Mutations in a nanobody modelled against a Simkania CPBP family metalloprotease

The target is a CPBP family intramembrane metalloprotease from Simkania, and the sequence used may represent only one domain of it. The binding site is mostly helical, with a few loop residues, and mixes hydrophobic surface with scattered polar groups. The binder is a 124-residue nanobody (VHH). All structures and outcomes here are computed, not measured, and real binding may differ.

Target sequence: MTTEVKDNFLQATFRPYFHVPTVRTVAIGLGIGAGALVTTYFCFESCPWFGKTFAGVELLPKTESKAILYGLGLVVGVVTPFFEESQHRAKLENPSHLDIGINSLFYGLISGLLPGSLELRVARVFLGTLTGLFFCAARVAADDVWAPAIAHTLCNLAALKSYF

Starting nanobody: QVKLEESGGGSVQTGGSLRLTCAASGRTPSITLMGWFRQAPGKEREFVSGIGWITGATGYADSVKGRFTISRDNAKNTVDLQMNSLKPEDTAIYYCAAIRAFGLPPYGGGYDYWGQGTQVTVSS

Predicted starting complex, target first:
Amino acid sequence: MTTEVKDNFLQATFRPYFHVPTVRTVAIGLGIGAGALVTTYFCFESCPWFGKTFAGVELLPKTESKAILYGLGLVVGVVTPFFEESQHRAKLENPSHLDIGINSLFYGLISGLLPGSLELRVARVFLGTLTGLFFCAARVAADDVWAPAIAHTLCNLAALKSYF
Amino acid sequence: QVKLEESGGGSVQTGGSLRLTCAASGRTPSITLMGWFRQAPGKEREFVSGIGWITGATGYADSVKGRFTISRDNAKNTVDLQMNSLKPEDTAIYYCAAIRAFGLPPYGGGYDYWGQGTQVTVSS
């Protein structure tokens, strides 16, 4: 007889990470994360519209406190990626190409709900869908939610580097 | 760590020309896009022009197309804005800006670095 243990919200959210990822999983996460970064780099390089559209958008609030800055950096750079990948990719097991497309588009559409002009929302939908495809690829390639979480974390940390 | 310094601003009469230069110095990690913004008194800062670091792709605000030309010099690590056929409405503080490579689009990724600005005044 097994005893059912009810997880609170935090335990349910992070339970998919309660194992040690393999070296292969980590390598996949880092490799696909780097691919997403390179792709994003060329989107901005090839289309100044993205630079125009994202002008003035801040990832972290301005603060003189280093403790607050590092705390916010940890949340946005690490905690948020792991939370989001648990919500979006943890249950994505043996997905079809259509499942991947729907997952990625849904992730992009949620990104477009963030406050901003119509142009900024459209840009967020496009780039969120694109990065979603990379994170789905990591999920499928590694069969482990650790891989997209690592890829996503790499992307967020790269975006935050200018603050530190 | 990246320092952007604008130069070339000043006063000119309608129909005149000015050339702005932005020099990047200090620790210069990969930069994806450099560009120019301007801000007139009482108005929000607006995009003027941008150029991709590797591809050389250019973009212009509709208000300056055909009159302004952005270019860059990889050897000098500078970006220039040639402003021709200047109009009084071009009067503003012009800011150089740069985006660090590997911005994360879904949450942000705006320009990371800004210069101090240079005044351009176009008189009638």
């Amino acid at each position: 007889m097994t005893t059912e243990v009810k997880d609170n919200f935090l335990q349910a959210t992070f339970r998919p990470y309660f194992h040690v990822p393999t070296v292969r999983t980590v390598a996949i996460g880092l490799g696909i994360g780097a691919g997403a970064l390179v792709t994003t780099y060329f989107c901005f390089e090839s289309c100044p519209w993205f630079g125009k559209t994202f002008a003035g958008v801040e990832l972290l609030p301005k603060t003189e406190s280093k403790a607050i800055l590092y705390g916010l950096g940890l949340v946005v750079g690490v905690v948020t990626p792991f939370f989001e990948e648990s919500q979006h990719r943890a249950k994505l097991e043996n997905p079809s190409h259509l499942d991947i497309g729907i997952n990625s588009l849904f992730y992009g559409l949620i990104s477009g709900l963030l406050p901003g002009s119509l142009e900024l929302r459209v840009a967020r939908v496009f780039l969120g869908t694109l990065t979603g495809l990379f994170f789905c690829a990591a999920r499928v390639a590694a069969d482990d939610v650790w891989a997209p979480a690592i890829a996503h974390t790499l992307c967020n940390l790269a975006a935050l580097k200018s603050y530190f | 760590q990246v320092k952007l310094e604008e130069s070339g601003g000043g006063s000119v009469q309608t129909g005149g020309s000015l050339r702005l230069t932005c020099a990047a110095s200090g620790r210069t990690p990969s930069i994806t896009l450099m560009g120019w913004f301007r801000q007139a008194p009482g108005k929000e800062r607006e995009f003027v022009s941008g150029i991709g670091w590797i591809t050389g792709a250019t973009g212009y605000a509709d208000s300056v197309k055909g009159r302004f030309t952005i270019s860059r010099d990889n050897a000098k690590n500078t970006v220039d804005l040639q402003m021709n056929s200047l109009k009084p409405e071009d009067t503003a503080i012009y800011y150089c800006a740069a985006i660090r490579a590997f911005g994360l689009p879904p949450y942000g990724g705006g320009y990371d670095y800004w210069g101090q600005g240079t005044q351009v005044t176009v008189s009638s």

Numbering runs sequentially along each chain and follows no antibody scheme. In the starting model, the nanobody's CDR1 and CDR2 loops sit against target residues from Tyr41 to Pro48, while CDR3 reaches further, to target Gly128, Cys155, Asn156 and Ser162. Each mutant is made from the current lead, initially the starting design, and compared with it. Mutated residues always belong to the nanobody.

Mutant 1. Trp53 to Lys and Thr55 to Arg, both in CDR2, are evaluated together. The verdict is a predicted loss. In the lead, both residues hydrogen bond to target Glu45, Trp53 through its backbone and Thr55 through backbone and side chain. The mutant cannot be placed reliably on the target. Positive charges might seem to suit a glutamate, but long, flexible side chains may be poor substitutes in a closely fitted hydrogen-bond network.

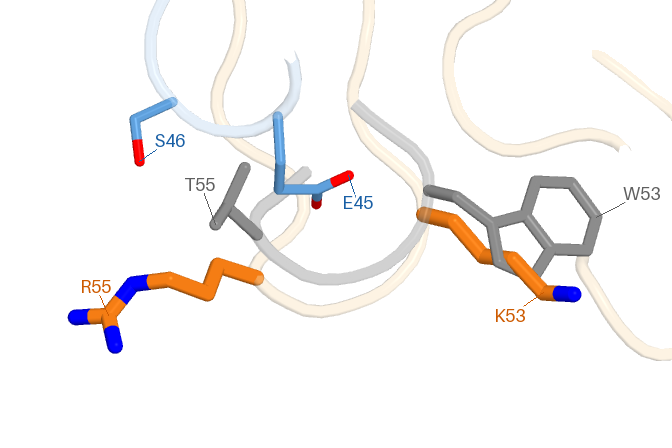
Trp53 to Lys and Thr55 to Arg near target Glu45 and Ser46, with old side chains in gray, new ones in orange and target residues in blue. Throughout, dashed lines are the polar contacts of just the one model drawn; only those that persist from model to model count as bonds in the text.

Mutant 2. For Thr55 to Ser (CDR2) with Tyr111 to Phe (CDR3), the model indicates impaired binding. Serine keeps a hydroxyl but lacks the methyl group that may help Thr55 settle against target Glu45. Phenylalanine removes the hydroxyl from a ring that rests on target Gly51 and Ala55. Both changes are conservative, yet no dependable complex emerges, and this pair alone cannot show which is responsible.

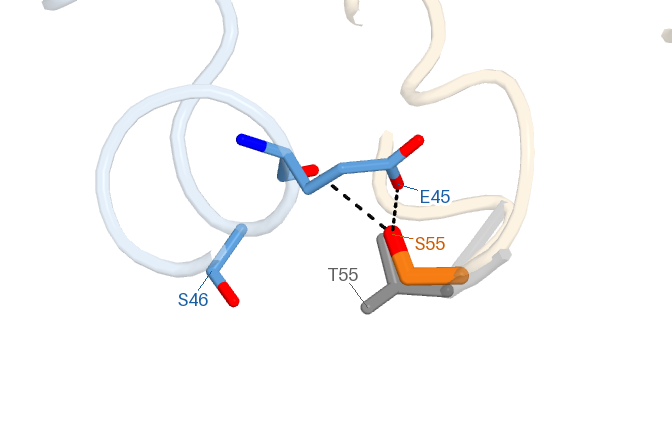
Thr55 to Ser, shown with target Glu45 and Ser46.

Mutant 3. For predicted binding, Gly50 to Pro (CDR2) with Phe102 to Tyr (CDR3) is detrimental. Gly50 only grazes target Pro48, while Phe102 lies against target Leu37. The mutant's position on the target is uncertain. Proline may distort the backbone at the base of CDR2, or the added hydroxyl may be unwelcome beside a leucine.

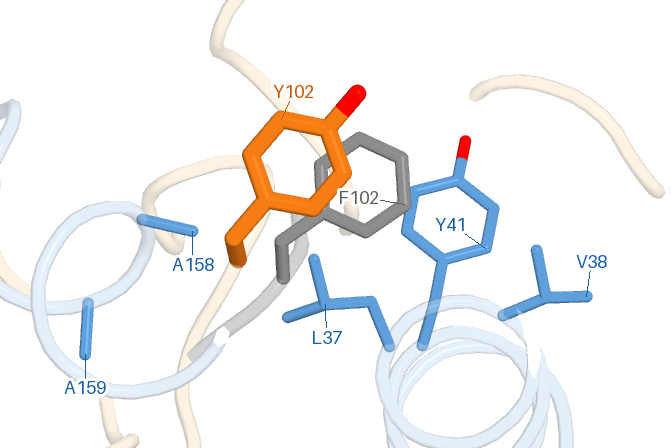
Phe102 to Tyr among target Leu37, Val38, Tyr41, Ala158 and Ala159.

Mutant 4. Gly108 to Ser and Tyr111 to Leu are evaluated in CDR3. The predicted verdict is neutral. Ser108 rests on target Phe54, which glycine only brushed, and Leu111 contacts target Ser162 and Tyr163 instead of Gly51 and Ala55. Elsewhere, binder Ile31 and Arg100 gain hydrogen bonds to target Tyr41 and Ser162, respectively. Position 111 thus appears not to require tyrosine, but the rearrangement brings no clear advantage and the starting design remains the lead.

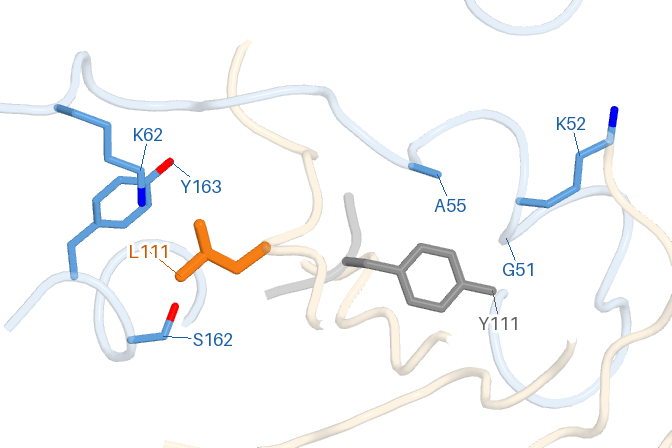
Tyr111 to Leu with target Gly51, Lys52, Ala55, Ser162 and Tyr163.

Mutant 5. With Pro105 to Lys and Gly108 to Val in CDR3, the model indicates severely impaired binding. In the lead, Pro105 has no stable target contact and Gly108 merely skims target Phe54, Val57 and Leu59. The mutant yields no reliable complex. The old contacts do not explain so large a loss; exchanging a rigid proline and a flexible glycine may upset the shape of the loop.

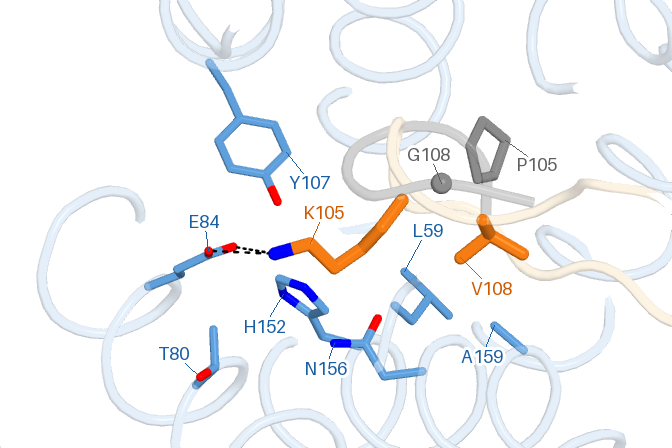
Pro105 to Lys and Gly108 to Val near target Leu59, Glu84, His152 and Asn156.

Mutant 6. For predicted binding, Tyr107 to Arg with Gly109 to Ala, both in CDR3, is neutral. Binder Tyr107 makes only glancing contacts, whereas arginine forms a salt bridge with target Glu84, leans on Leu114 and hydrogen bonds through its backbone to Arg124. Ala109 meets target Leu59. The cost of removing water from charged groups may offset the new salt bridge. The lead is unchanged.

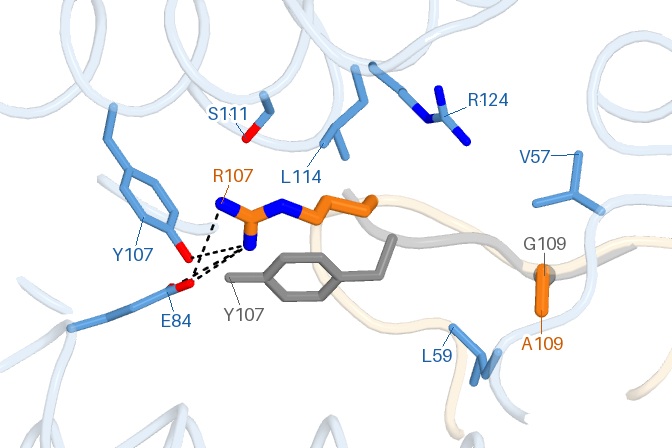
Tyr107 to Arg and Gly109 to Ala with target Leu59, Glu84, Leu114 and Arg124.

Mutant 7. Gly103 to Pro and Tyr111 to Phe are evaluated in CDR3. The verdict is a predicted gain. Gly103 hardly reaches target Thr40, but the proline ring packs against both Thr40 and Phe44 and may also stiffen the loop. Phe111 lies against target Tyr163 rather than Gly51 and Ala55. Binder Arg100 gains a hydrogen bond to target Ser162, and binder Tyr107 settles on target Leu114. Credit cannot be divided, although the result suggests that Thr55 to Ser was the more likely liability in mutant 2. Both mutations are carried forward in the new lead.

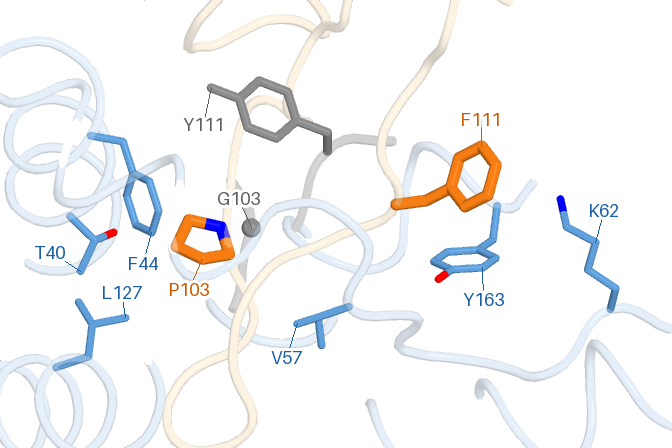
Gly103 to Pro and Tyr111 to Phe near target Thr40, Phe44 and Tyr163, with the old binder superimposed on the new pose.

Mutant 8. For Leu33 to Arg (CDR1) with Tyr113 to Ser (CDR3), the model indicates strongly impaired binding. Leu33 covers target Pro48 and Gly51, and Tyr113 only brushes target Ser162. No trustworthy placement is found for the mutant. Arginine would bring charge onto a nonpolar patch, close to the like-charged target Lys52, and losing the tyrosine ring might weaken the base of CDR3.

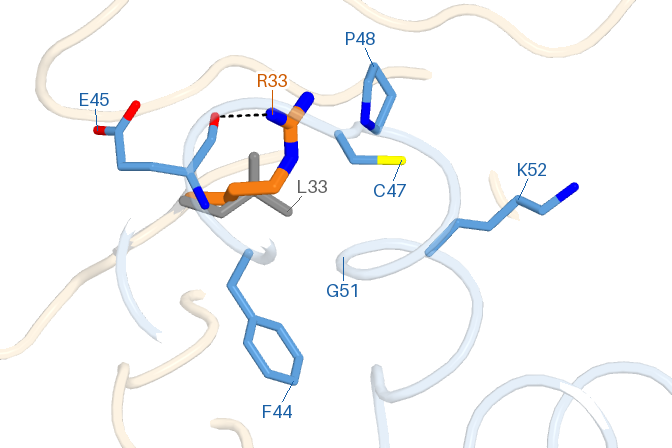
Leu33 to Arg beside target Phe44, Glu45, Pro48, Gly51 and Lys52.

Mutant 9. For predicted binding, Ile51 to Val (CDR2) with Pro105 to Asp (CDR3) is detrimental. Position 51 stays at the fringe of target Pro48 with either residue. Pro105, which in the current lead rests on target Thr131, gives way to an aspartate that only skims Leu127 and Asn156. Binder Pro106 gains a backbone hydrogen bond to target Arg124, but replacing a packed ring with an unpaired charge plausibly costs more.

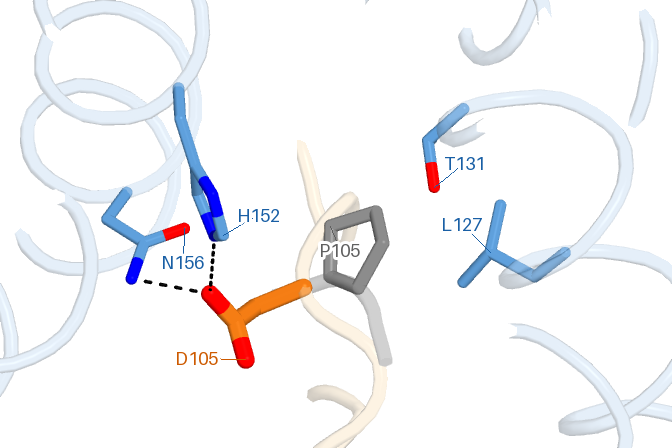
Pro105 to Asp with target Leu127, Thr131, His152 and Asn156.

Mutant 10. Thr32 to Asn (CDR1) and Pro106 to Trp (CDR3) are evaluated together. The verdict is a predicted loss. Thr32 contacts target Tyr41, Phe44 and Glu45; asparagine keeps only Tyr41, adding a hydrogen bond to its backbone. Trp106 stays on target Tyr107 but exchanges target Ser111 for Leu114. Its neighbors shift too: binder Pro105 leaves target Thr131, binder Tyr107 leaves Leu114, and the bond from binder Arg100 to target Ser162 disappears. The bulky indole may be pushing CDR3 out of position.

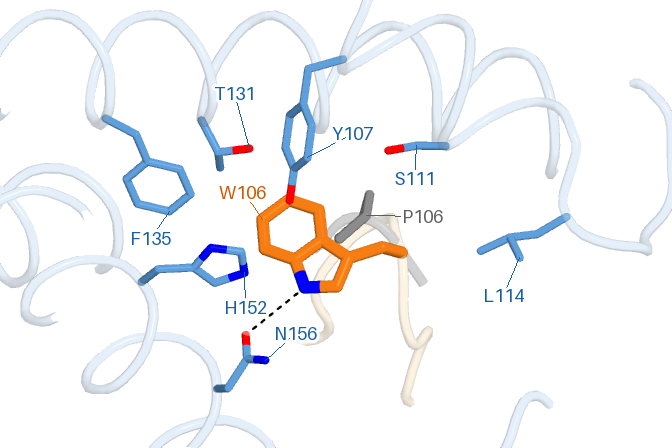
Pro106 to Trp among target Tyr107, Ser111, Leu114 and Thr131.

Mutant 11. With Tyr107 to Leu and Asp112 to Ala in CDR3, the model indicates greatly improved binding. In the lead, binder Tyr107 hydrogen bonds to target Glu84 and, through its backbone, to Arg124. Leucine gives up these bonds and nestles among target Leu59, Ser111, Leu114 and Arg124. Ala112 keeps the contact with target Ala55 but loses the aspartate's hydrogen bond to the Gly56 backbone. Binder Ile99, Ala101 and Phe102 gain packing on target Lys52, Gly51 and Ser162, respectively, while some contacts outside CDR3 lapse. Smaller, nonpolar side chains may let the loop seat more closely, though neither mutation is tested alone. This mutant becomes the current lead.

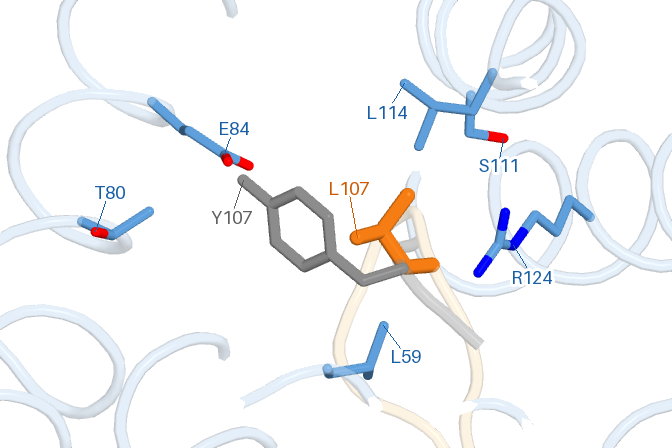
Tyr107 to Leu with target Leu59, Glu84, Ser111, Leu114 and Arg124.

Mutant 12. For predicted binding, Ile99 to Phe with Gly109 to Met, both in CDR3, is highly detrimental. Phe99 touches the same target residues as isoleucine, Lys52 and Ala55. Met109 reaches target Leu59, Ala159 and Tyr163, far beyond the light contacts of glycine. However, binder Phe102 loses target Tyr163, and binder Pro106 and Leu107 lose their hold on target Ser111. The added bulk appears to displace existing contacts; the smaller alanine was tolerated at position 109 in mutant 6.

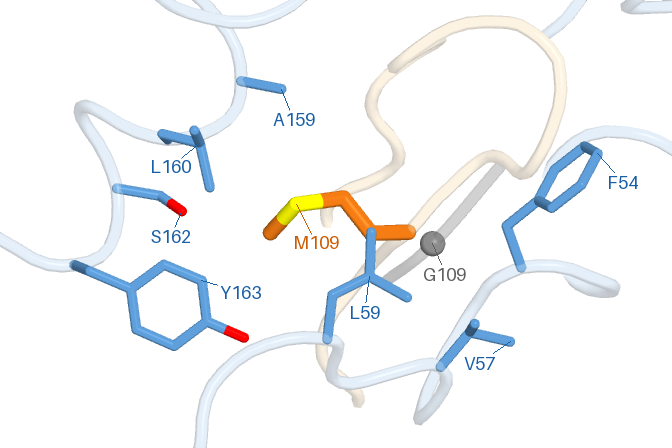
Gly109 to Met near target Phe54, Val57, Leu59, Ala159 and Tyr163.

Mutant 13. Pro105 to Ser and Gly110 to Asn are evaluated in CDR3. The verdict is a large predicted loss. In the current lead, Pro105 packs among target Thr131, Phe135, His152 and Cys155, with a backbone hydrogen bond to His152. Gly110 pairs its backbone with those of target Phe54, Gly56 and Val57. The mutant has no dependable pose. Serine would offer less nonpolar surface, and any side chain at position 110 may obstruct the close approach of the backbones.

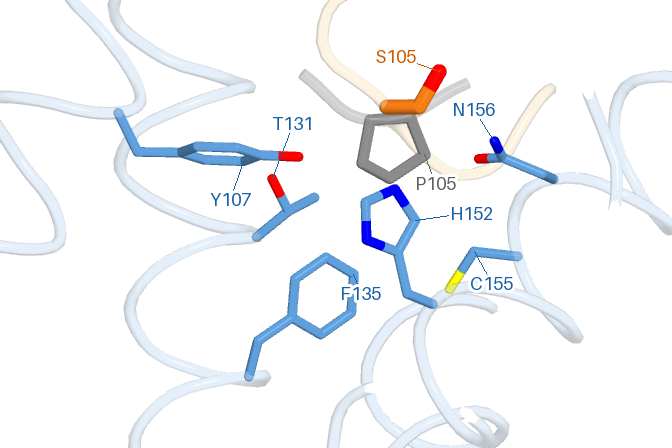
Pro105 to Ser with target Thr131, Phe135, His152 and Cys155.

Mutant 14. For Gly59 to Asp (CDR2) with Leu107 to Thr (CDR3), the model indicates impaired binding. Asp59 packs on target Pro48, which glycine scarcely met, and hydrogen bonds to the backbone of target Trp49. Thr107 retains target Leu114 and forms a backbone hydrogen bond to Arg124, but no longer reaches Leu59 or Ser111. Binder Phe102 moves from target Ser162 and Tyr163 to Leu59. Either the new charge or the shorter, more polar residue at 107 could be responsible.

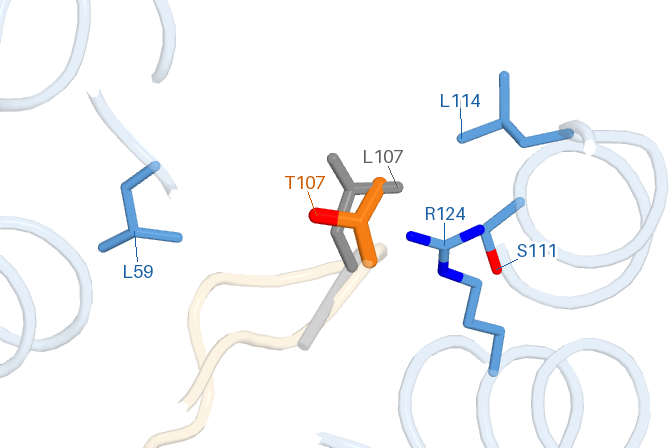
Leu107 to Thr with target Leu59, Ser111, Leu114 and Arg124.

Mutant 15. For predicted binding, Ile54 to Tyr (CDR2) with Ala112 to Thr (CDR3) is detrimental. Tyr54 preserves the packing and backbone hydrogen bond to target Glu45, and its ring adds nothing new. Thr112 only grazes target Ala55 and Gly56, whereas alanine sits firmly on Ala55. The contact changes are modest and explain the loss only in part.

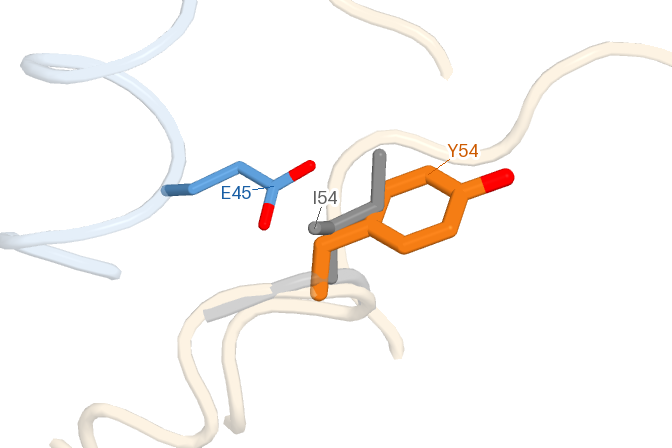
Ile54 to Tyr beside target Glu45.

Mutant 16. Thr32 to Asn (CDR1) and Leu107 to Val (CDR3) are evaluated together. The predicted verdict is neutral, and the lead is retained. Asn32 rests on target Phe44 as threonine does, which points toward Trp106 as the likelier problem in mutant 10. Val107 contacts target Leu114 and Arg124 just as threonine did in mutant 14. Their different outcomes could reflect a preference for a nonpolar side chain, but the accompanying mutations also differ.

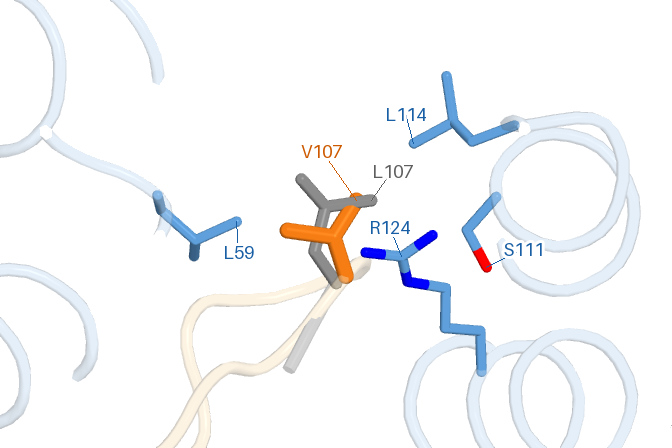
Leu107 to Val with target Leu59, Ser111, Leu114 and Arg124.

The best design overall is mutant 11, which carries Gly103 to Pro, Tyr107 to Leu, Tyr111 to Phe and Asp112 to Ala. It is predicted to bind far better than the starting nanobody, and its interface is modelled with confidence.

Final sequence: QVKLEESGGGSVQTGGSLRLTCAASGRTPSITLMGWFRQAPGKEREFVSGIGWITGATGYADSVKGRFTISRDNAKNTVDLQMNSLKPEDTAIYYCAAIRAFPLPPLGGGFAYWGQGTQVTVSS

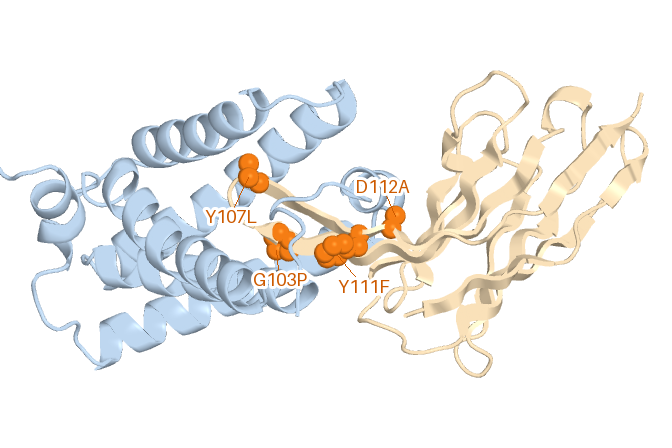
The whole final complex, with the target in pale blue, the nanobody in pale orange and side chains that differ from the start as orange spheres.

The predictions favor a largely nonpolar CDR3 that fits without crowding. Binder Phe102 and Phe111 cover target Ser162 and Tyr163, and Leu104 lies against target Leu59, Val76, Asn156 and Ala159. Prolines suit binder positions 103 (on target Thr40, Tyr41 and Phe44), 105 (on Thr131, Phe135, His152 and Cys155) and 106 (on Tyr107 and Ser111). Position 107 appears best served by an aliphatic residue, leucine or valine, against target Leu114. Small residues are favored at 108 to 110 and at 112, with Gly110 pairing with the target backbone and Ala112 on target Ala55. Outside CDR3, the models favor keeping Leu33 on target Pro48 and Gly51, and Trp53, Ile54 and Thr55 hydrogen bonded to target Glu45.

Because mutations come in pairs, the cautions are provisional. The predictions argue against replacing binder Pro105 or Thr55, adding bulk at 99, 106 or 109, giving 110 a side chain, or putting charge on nonpolar patches. Aiming positive residues at target Glu45 or Glu84 brings no predicted benefit.